Substitutions in a minibinder against a bacterial cupin domain protein

The target is a bacterial (S)-ureidoglycine aminohydrolase cupin domain-containing protein, or possibly one domain of it: MIMKIIKKNQVEKVKNSHTCMVMEYPLRDTEINGAIAEILGRYPHEGWIMNMICKELVYVLSGKVDLAVLGKKVKLEEGDEAIIMPKEKFYWEGRCKLFIACTPAWCSSQYKEEV

The starting design is a minibinder of 94 residues: GVSYSESLEAARLQYKRLENLLKEKAKKSEKARLLLEEFETGEPTPESEYINKMYSAIDELAKLYEKGKIKTVDELLEKVDKKIKEVLEEAESN

Predicted complex (target, then binder):
């Protein structure tokens, strides 16, 4: 197989909370994968989240959002891009749609919540 | 208690159960249709009070699961079903 494709009608839509819906593309690659996230408030609801292993590249497809990382808050809008490094605590607050790519491929076992 | 990975997966299952129940009820209920619309879009409807009650119920049940007071995912989802149906009945009575 030369390439891997997931068409939009094959995505897996899941809510992590009432303020965060994720469209996961099950490409089944171990080194990289992508997703679309919709943020509709604060995510997580309380505290912070963190990737223990993954770098998380984020591009704002639409809307506006605050990204808080390690106590610093930055406003992002459509067209902006950021990388959240492993072990950096973060949260989102706003209304936006994000493209997210993770390397290595994201899995829930390396994803942590801090209160 | 449970790991965050287990907690996240349980949350995803709870919201899927809510979505599926709303889709089924929306076939015969205008209020369920509006609840589903707000669930899918995040845009307020006249039923915002009730969808927010459903979200609060999911959060409360998630905390019980994390604390070990609800032992299994199957038990969690059964309680989600019951609570969501109660809130929907309340919405349809008003």
């Amino acid at each position: 197989m030369i390439m891997k494709i997931i068409k939009k009608n094959q995505v897996e839509k899941v809510k992590n909370s009432h303020t965060c819906m994720v469209m996961e593309y099950p490409l089944r690659d171990t080194e990289i994968n992508g997703a679309i996230a919709e943020i509709l408030g604060r995510y997580p609801h309380e505290g912070w989240i963190m990737n223990m292993i993954c770098k998380e590249l984020v591009y704002v497809l639409s809307g506006k959002v605050d990204l808080a990382v390690l106590g610093k808050k930055v406003k992002l809008e459509e067209g902006d891009e950021a990388i959240i490094m492993p072990k950096e605590k973060f949260y989102w607050e706003g209304r936006c749609k994000l493209f997210i790519a993770c390397t290595p491929a994201w899995c829930s076992s390396q994803y942590k919540e801090e209160v | 208690g449970v790991s965050y990975s287990e907690s996240l997966e349980a949350a995803r299952l709870q919201y899927k159960r809510l979505e599926n129940l709303l889709k089924e009820k929306a076939k015969k209920s205008e209020k369920a249709r509006l609840l589903l619309e707000e669930f899918e879009t995040g845009e307020p409807t006249p039923e915002s009070e009730y969808i927010n009650k459903m979200y609060s119920a999911i959060d409360e049940l998630a905390k019980l699961y994390e604390k070990g007071k609800i032992k299994t995912v199957d038990e969690l989802l059964e309680k989600v079903d019951k609570k969501i149906k109660e809130v929907l009945e309340e919405a349809e009575s008003n």

The site includes two stretches of the target, K13 to H18 and W106 to E113, along with residues such as E24, H45 and R95. The binder meets it mostly through its first helix, using Y4, S5, L8, E9, R12 and Y15. Further binder contacts come from F39 in the second helix, G42 and E43 in a loop, and Y55 in the third helix. All structures, and all verdicts on whether binding rises, falls or holds, are computed rather than measured.

1. S5Q, in the binder's first helix, is predicted to be severely damaging. The serine rests against target S108, whereas the glutamine design cannot be placed on the target with confidence. A longer side chain may simply not fit where the helix comes so close to the target. The starting design is retained.

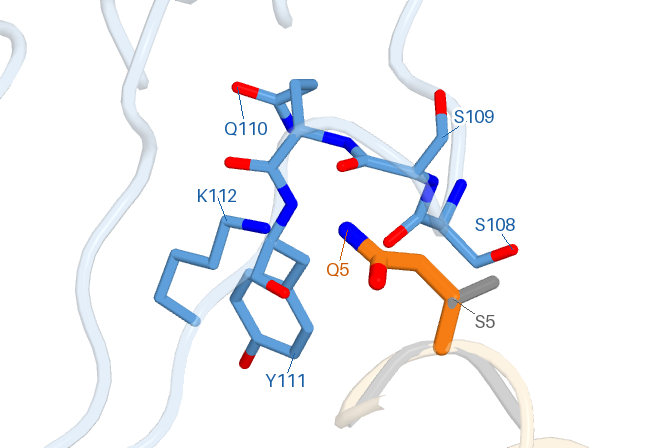
S5Q overlaid on the earlier pose, with the old side chain in gray, the new one in orange and target residues S108 to K112 in blue. Only one of the repeated predictions is pictured each time, with dashes for its possible hydrogen bonds; some don't hold up in repeat predictions, and the text doesn't count them.

2. R12L, further along the same helix, is also expected to do great damage. The arginine lies against target V14, donates a hydrogen bond to N16 and forms a salt bridge with E24. Leucine can supply neither polar interaction, which probably explains why no reliable complex emerges.

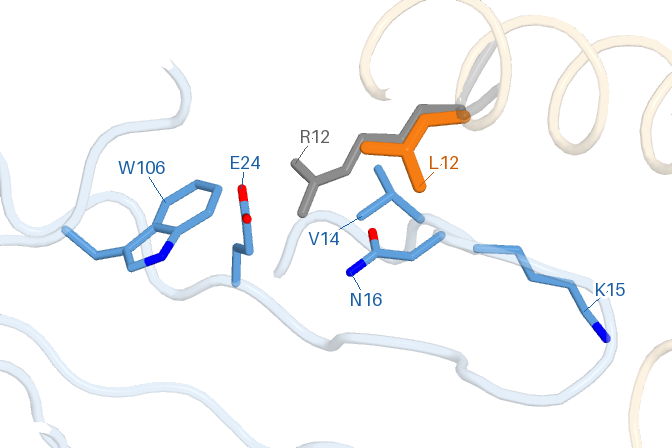
R12L overlaid on the earlier pose, near target V14, N16 and E24.

3. For Y15E, the prediction is strongly damaging. This first-helix tyrosine spreads across target K15, S17 and H18 and hydrogen bonds to the H18 backbone. With glutamate the binding arrangement becomes uncertain, plausibly because a short, charged side chain cannot cover the surface that the ring does.

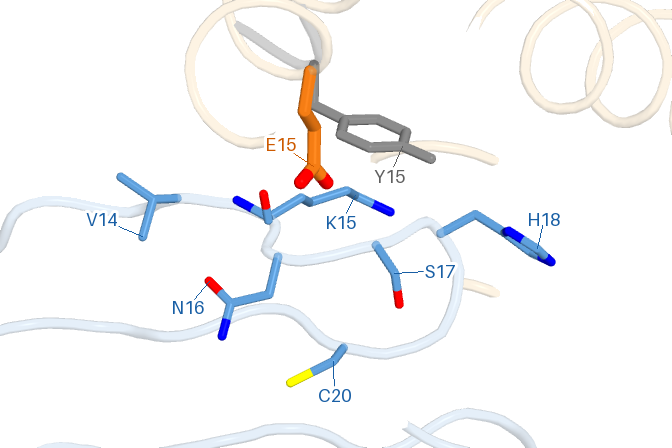
Y15E on the earlier pose, beside target K15, S17 and H18.

4. Y4E, near the start of the first helix, is predicted to be highly damaging. The tyrosine leans on target K112 and E113, and the glutamate design finds no dependable placement. Either the missing ring or a new negative charge beside target E113 could be responsible.

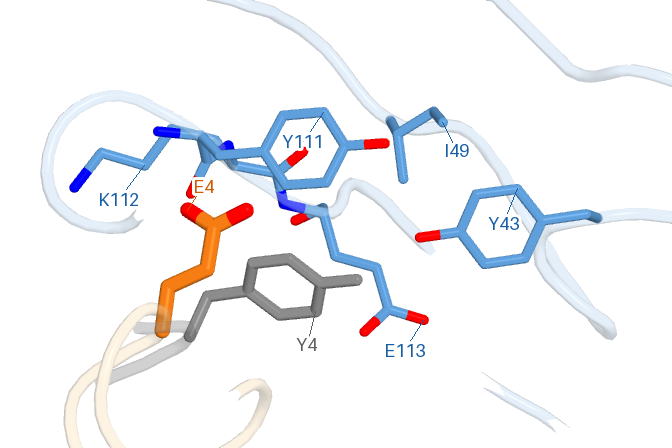
Y4E on the earlier pose, with target Y111, K112 and E113.

5. R12V comes out as severely damaging in the prediction. Valine is too short to reproduce the arginine's reach across target V14, N16 and E24, and its side chain has no charge or hydrogen bond donor. No convincing complex results, so the starting design remains the best design so far.

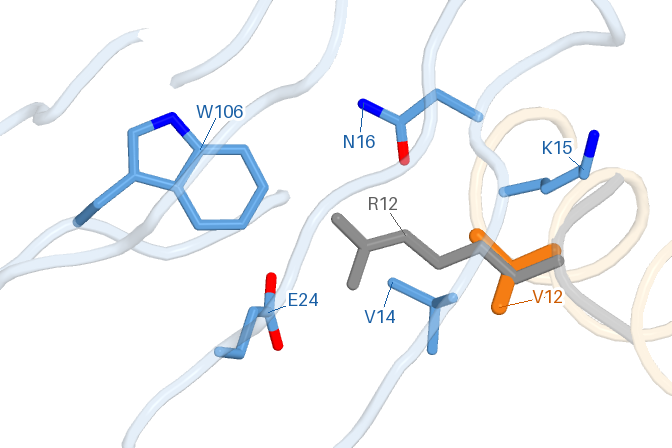
R12V superimposed on the earlier pose, with target V14, N16 and E24.

6. A11T, in the first helix, is predicted to be advantageous. Alanine and threonine both only graze target K15 and N16, and binder L8 loses its packing against target W106, so the contacts do not explain the gain. This becomes the best design so far, and T11 is carried forward.

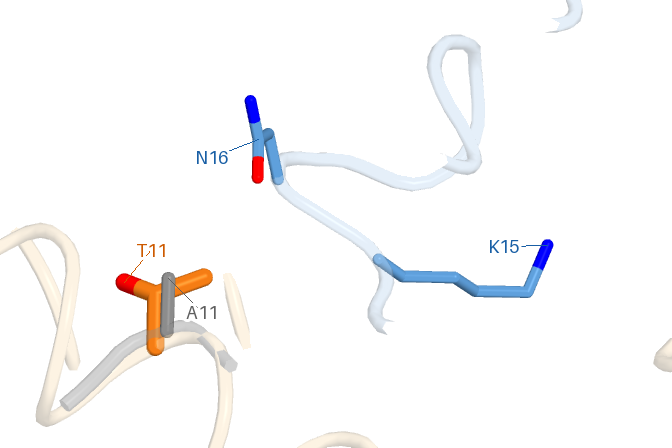
A11T beside target K15 and N16.

7. E66L, in the third helix, is predicted to be tolerated, with no clear gain. The glutamate sits near the like charge of target E113. Leucine removes that pairing but makes no lasting contact of its own, and binder Y4 loses its packing against target Y111. These effects may cancel, and the substitution is not kept.

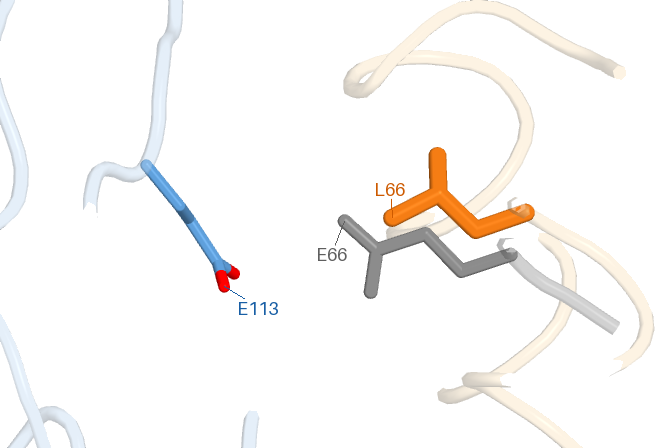
E66L near target E113.

8. With E9I, predicted binding is essentially unchanged. This first-helix glutamate hydrogen bonds to target S108, which isoleucine only brushes, and binder S5 loses its own hydrogen bond to that serine. Both bonds therefore appear dispensable in this design, though E9 stays in place.

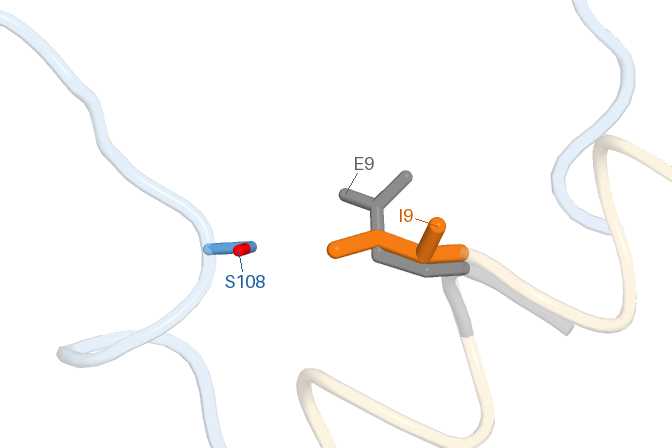
E9I next to target S108.

9. Y15E, now on the design carrying T11, is again predicted to be very damaging. The ring that covers target K15, S17 and H18 is removed, and once more the complex is poorly defined. Whatever binder T11 contributes, it does not seem to make up for the tyrosine.

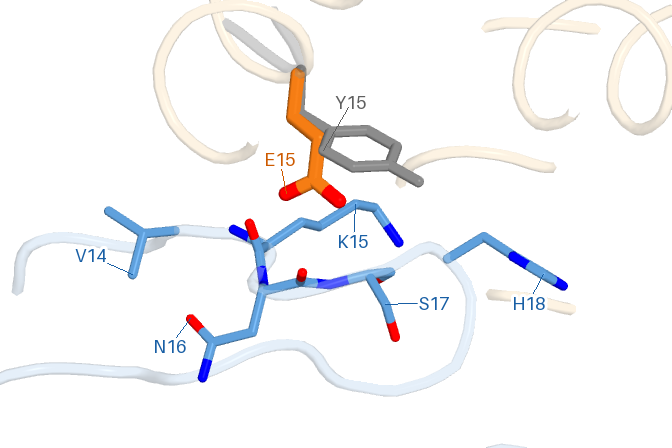
Y15E superimposed on the earlier pose, alongside target V14 to H18.

10. The prediction for R12M is heavy damage. Methionine is long and flexible, yet like leucine and valine it yields no trustworthy placement. Together these designs suggest that hydrophobic contact with target V14 is insufficient, and that the arginine's polar links to target N16 and E24 matter.

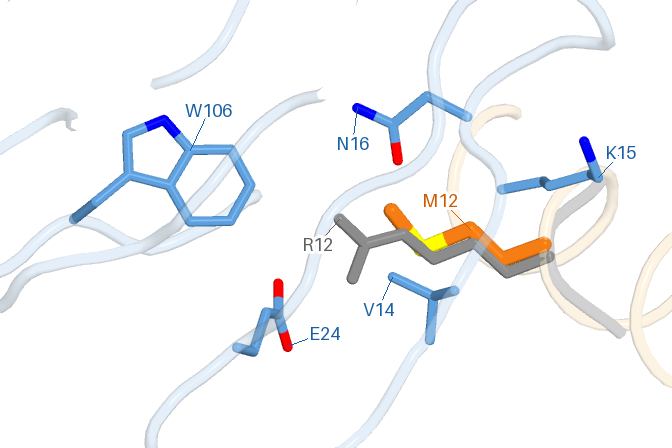
R12M on the earlier pose, facing target V14, N16 and E24.

11. S5K is expected to be strongly damaging. In the best design so far, the serine both touches target S108 and hydrogen bonds to it. Lysine keeps only the packing, and binder E9 also loses its bond to S108. Since E9I loses both bonds harmlessly, crowding is the likelier cause, and it would fit S5Q too.

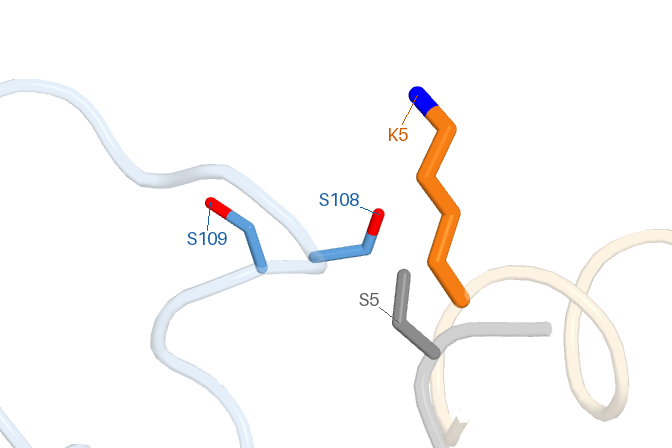
S5K with target S108 and S109.

12. G42F, in the loop after the second helix, is predicted to be damaging. Glycine by now only skims target L40 and R95. Phenylalanine settles against target M21, E38 and L40, and binder Y55 gains a hydrogen bond to target K15. The added contacts do not account for the decline; perhaps the loop needs the backbone freedom of glycine.

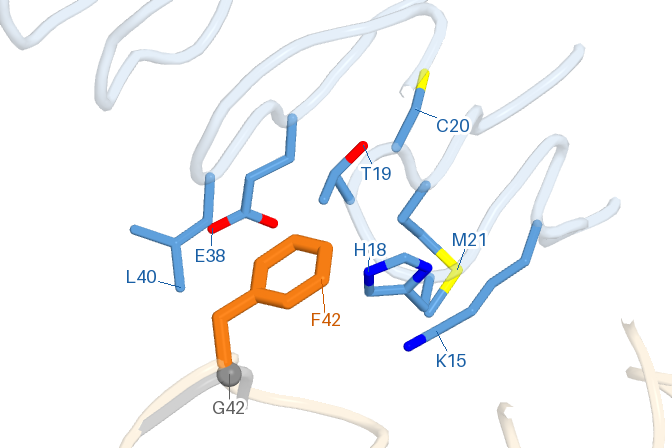
G42F among target residues including K15, M21, E38 and L40.

13. D59M, in the third helix, is severely damaging by prediction. The aspartate makes only glancing contact with target H18, yet the methionine design has no well-defined position on the target. So slight a contact leaves the result unexplained. A11T is still the only substitution carried forward.

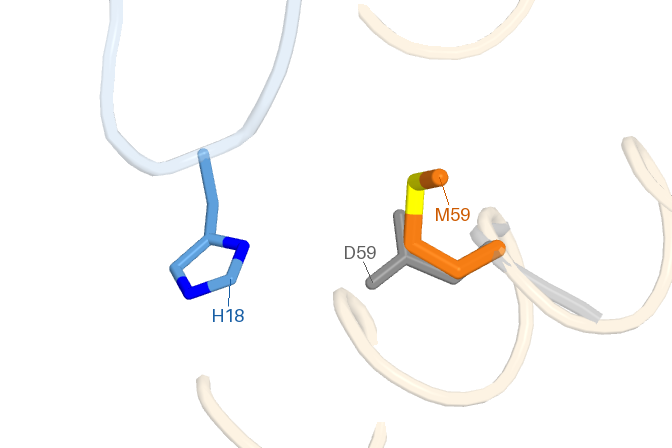
D59M overlaid on the earlier pose, near target H18.

14. E66K is predicted to be advantageous. Reversing the charge turns a likely repulsion from target E113 into a salt bridge, although binder E9 loses its hydrogen bond to target S108. As neutral leucine brings no gain here, the benefit probably comes from the new attraction. The best design so far now carries T11 and K66.

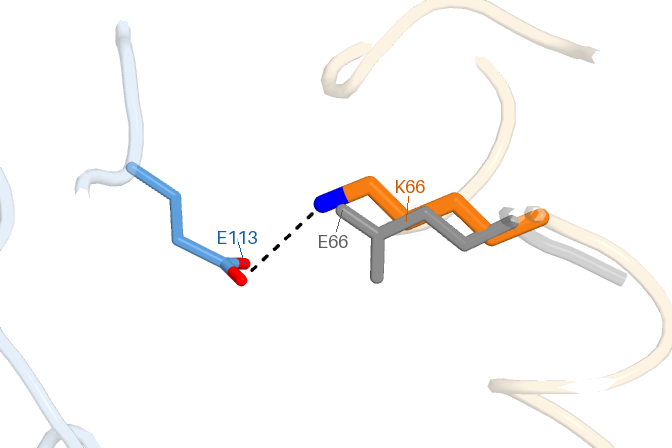
E66K facing target E113.

15. K16R, in the first helix, is expected to be tolerated. The lysine scarcely reaches target K13, while arginine keeps the positive charge and hydrogen bonds to that residue's backbone. The bond brings no clear benefit, possibly because it only replaces one with water, and the lysine is retained.

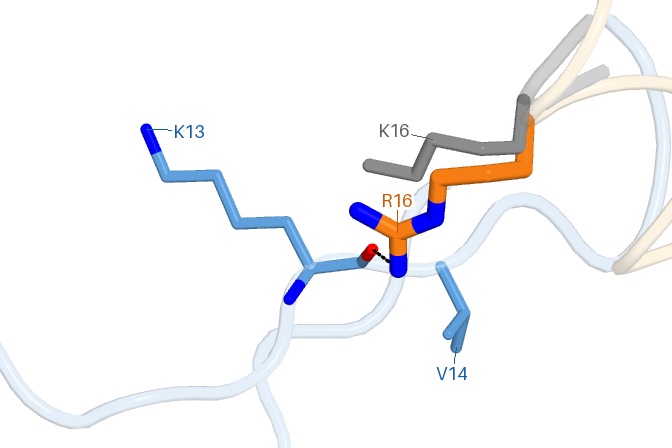
K16R beside target K13 and V14.

16. In the second helix, F39E is predicted to be neutral. Both residues hydrogen bond to target K15 through their own backbone, but the ring's packing against that lysine gives way to a salt bridge. A lysine offers both a hydrocarbon stem and a charged tip, and engaging either seems about equally useful here. F39 stays.

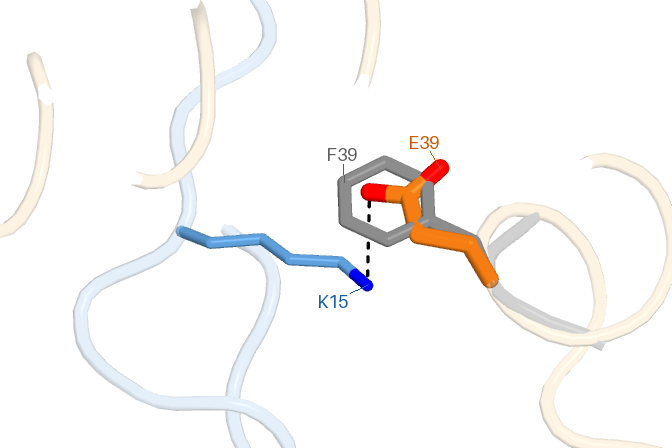
F39E with target K15.

17. D59Y is computed to be tolerated, and is not adopted. Where aspartate hardly meets target H18, tyrosine lies against target H45, but binder K66 loses its salt bridge with target E113. The gain and loss may offset each other. That tyrosine fits also argues against size alone as the trouble with methionine.

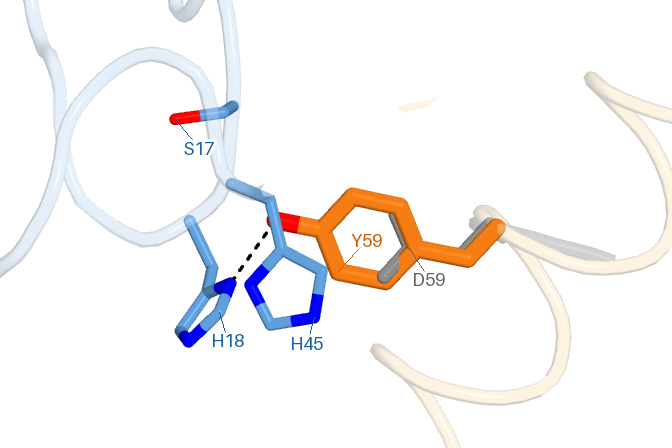
D59Y near target S17, H18 and H45.

18. Y4S is predicted to be advantageous. The tyrosine rests on target Y111, K112 and E113; serine keeps contact with the first two and hydrogen bonds to the E113 backbone. A small polar group may suit this spot better than a ring, which suggests that Y4E suffers more from its charge than from losing the ring. S4 joins T11 and K66 in the best design so far.

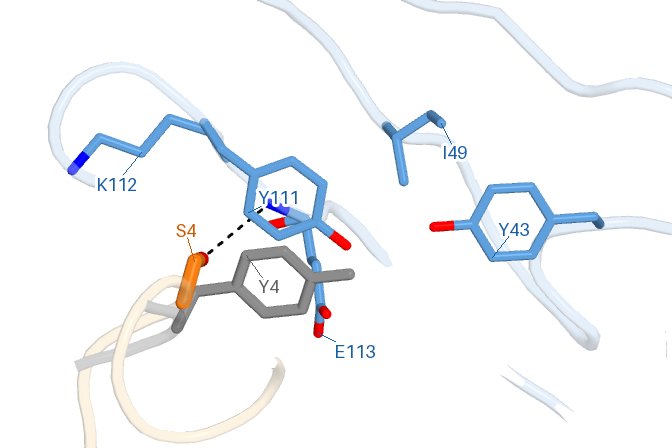
Y4S alongside target Y111, K112 and E113.

19. D59E is predicted to be tolerated, without improvement. Aspartate lies at the edge of contact with target H18 and H45. The longer glutamate reaches H45 and packs there, while binder E9 regains its hydrogen bond to target S108. These additions seem to count for little, and D59 is kept.

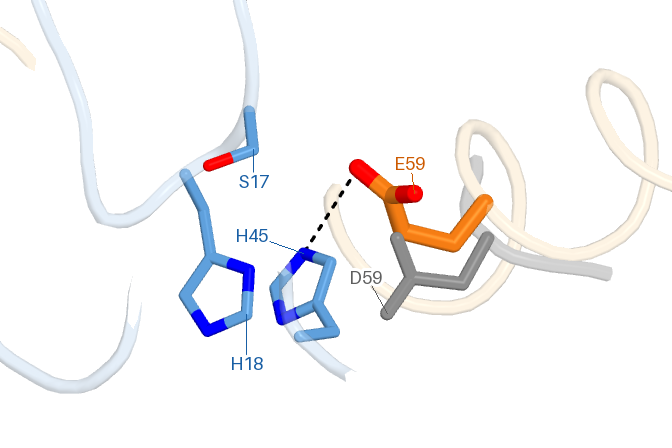
D59E with target S17, H18 and H45.

The best design overall combines Y4S, A11T and E66K, has a confidently modelled interface and is predicted to be far better than the start: GVSSSESLEATRLQYKRLENLLKEKAKKSEKARLLLEEFETGEPTPESEYINKMYSAIDELAKLYKKGKIKTVDELLEKVDKKIKEVLEEAESN

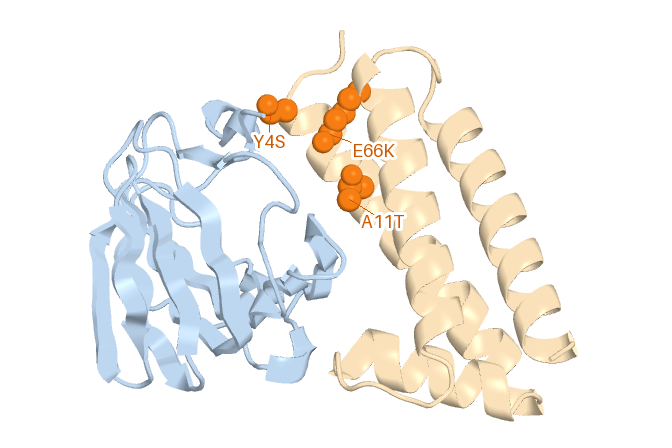
The whole final complex, with the target in pale blue, the binder in pale orange and the side chains that differ from the start as orange spheres.

Against this target, the predictions favor a binder anchored by its first helix. Binder position 12 calls for arginine, which engages target V14, N16 and E24, and position 15 for tyrosine, which covers target K15, S17 and H18. Serine is favored at position 4, where it bonds to the target E113 backbone, and at position 5, close against target S108. Threonine is preferred to alanine at position 11, for no evident reason. In the third helix, position 66 does best with a positive charge opposite target E113.

The final interface also includes binder L8 against target N16, W106 and Y111, binder E43 paired with target R95, and binder Y55 against target H18, though no substitution tests these. Binder positions 9, 16 and 39 accept the alternatives tried, and position 59 accepts glutamate or tyrosine. The predictions argue against hydrophobic replacements at 12, glutamate at 4 or 15, long side chains at 5, phenylalanine in place of the loop glycine at 42, and methionine at 59.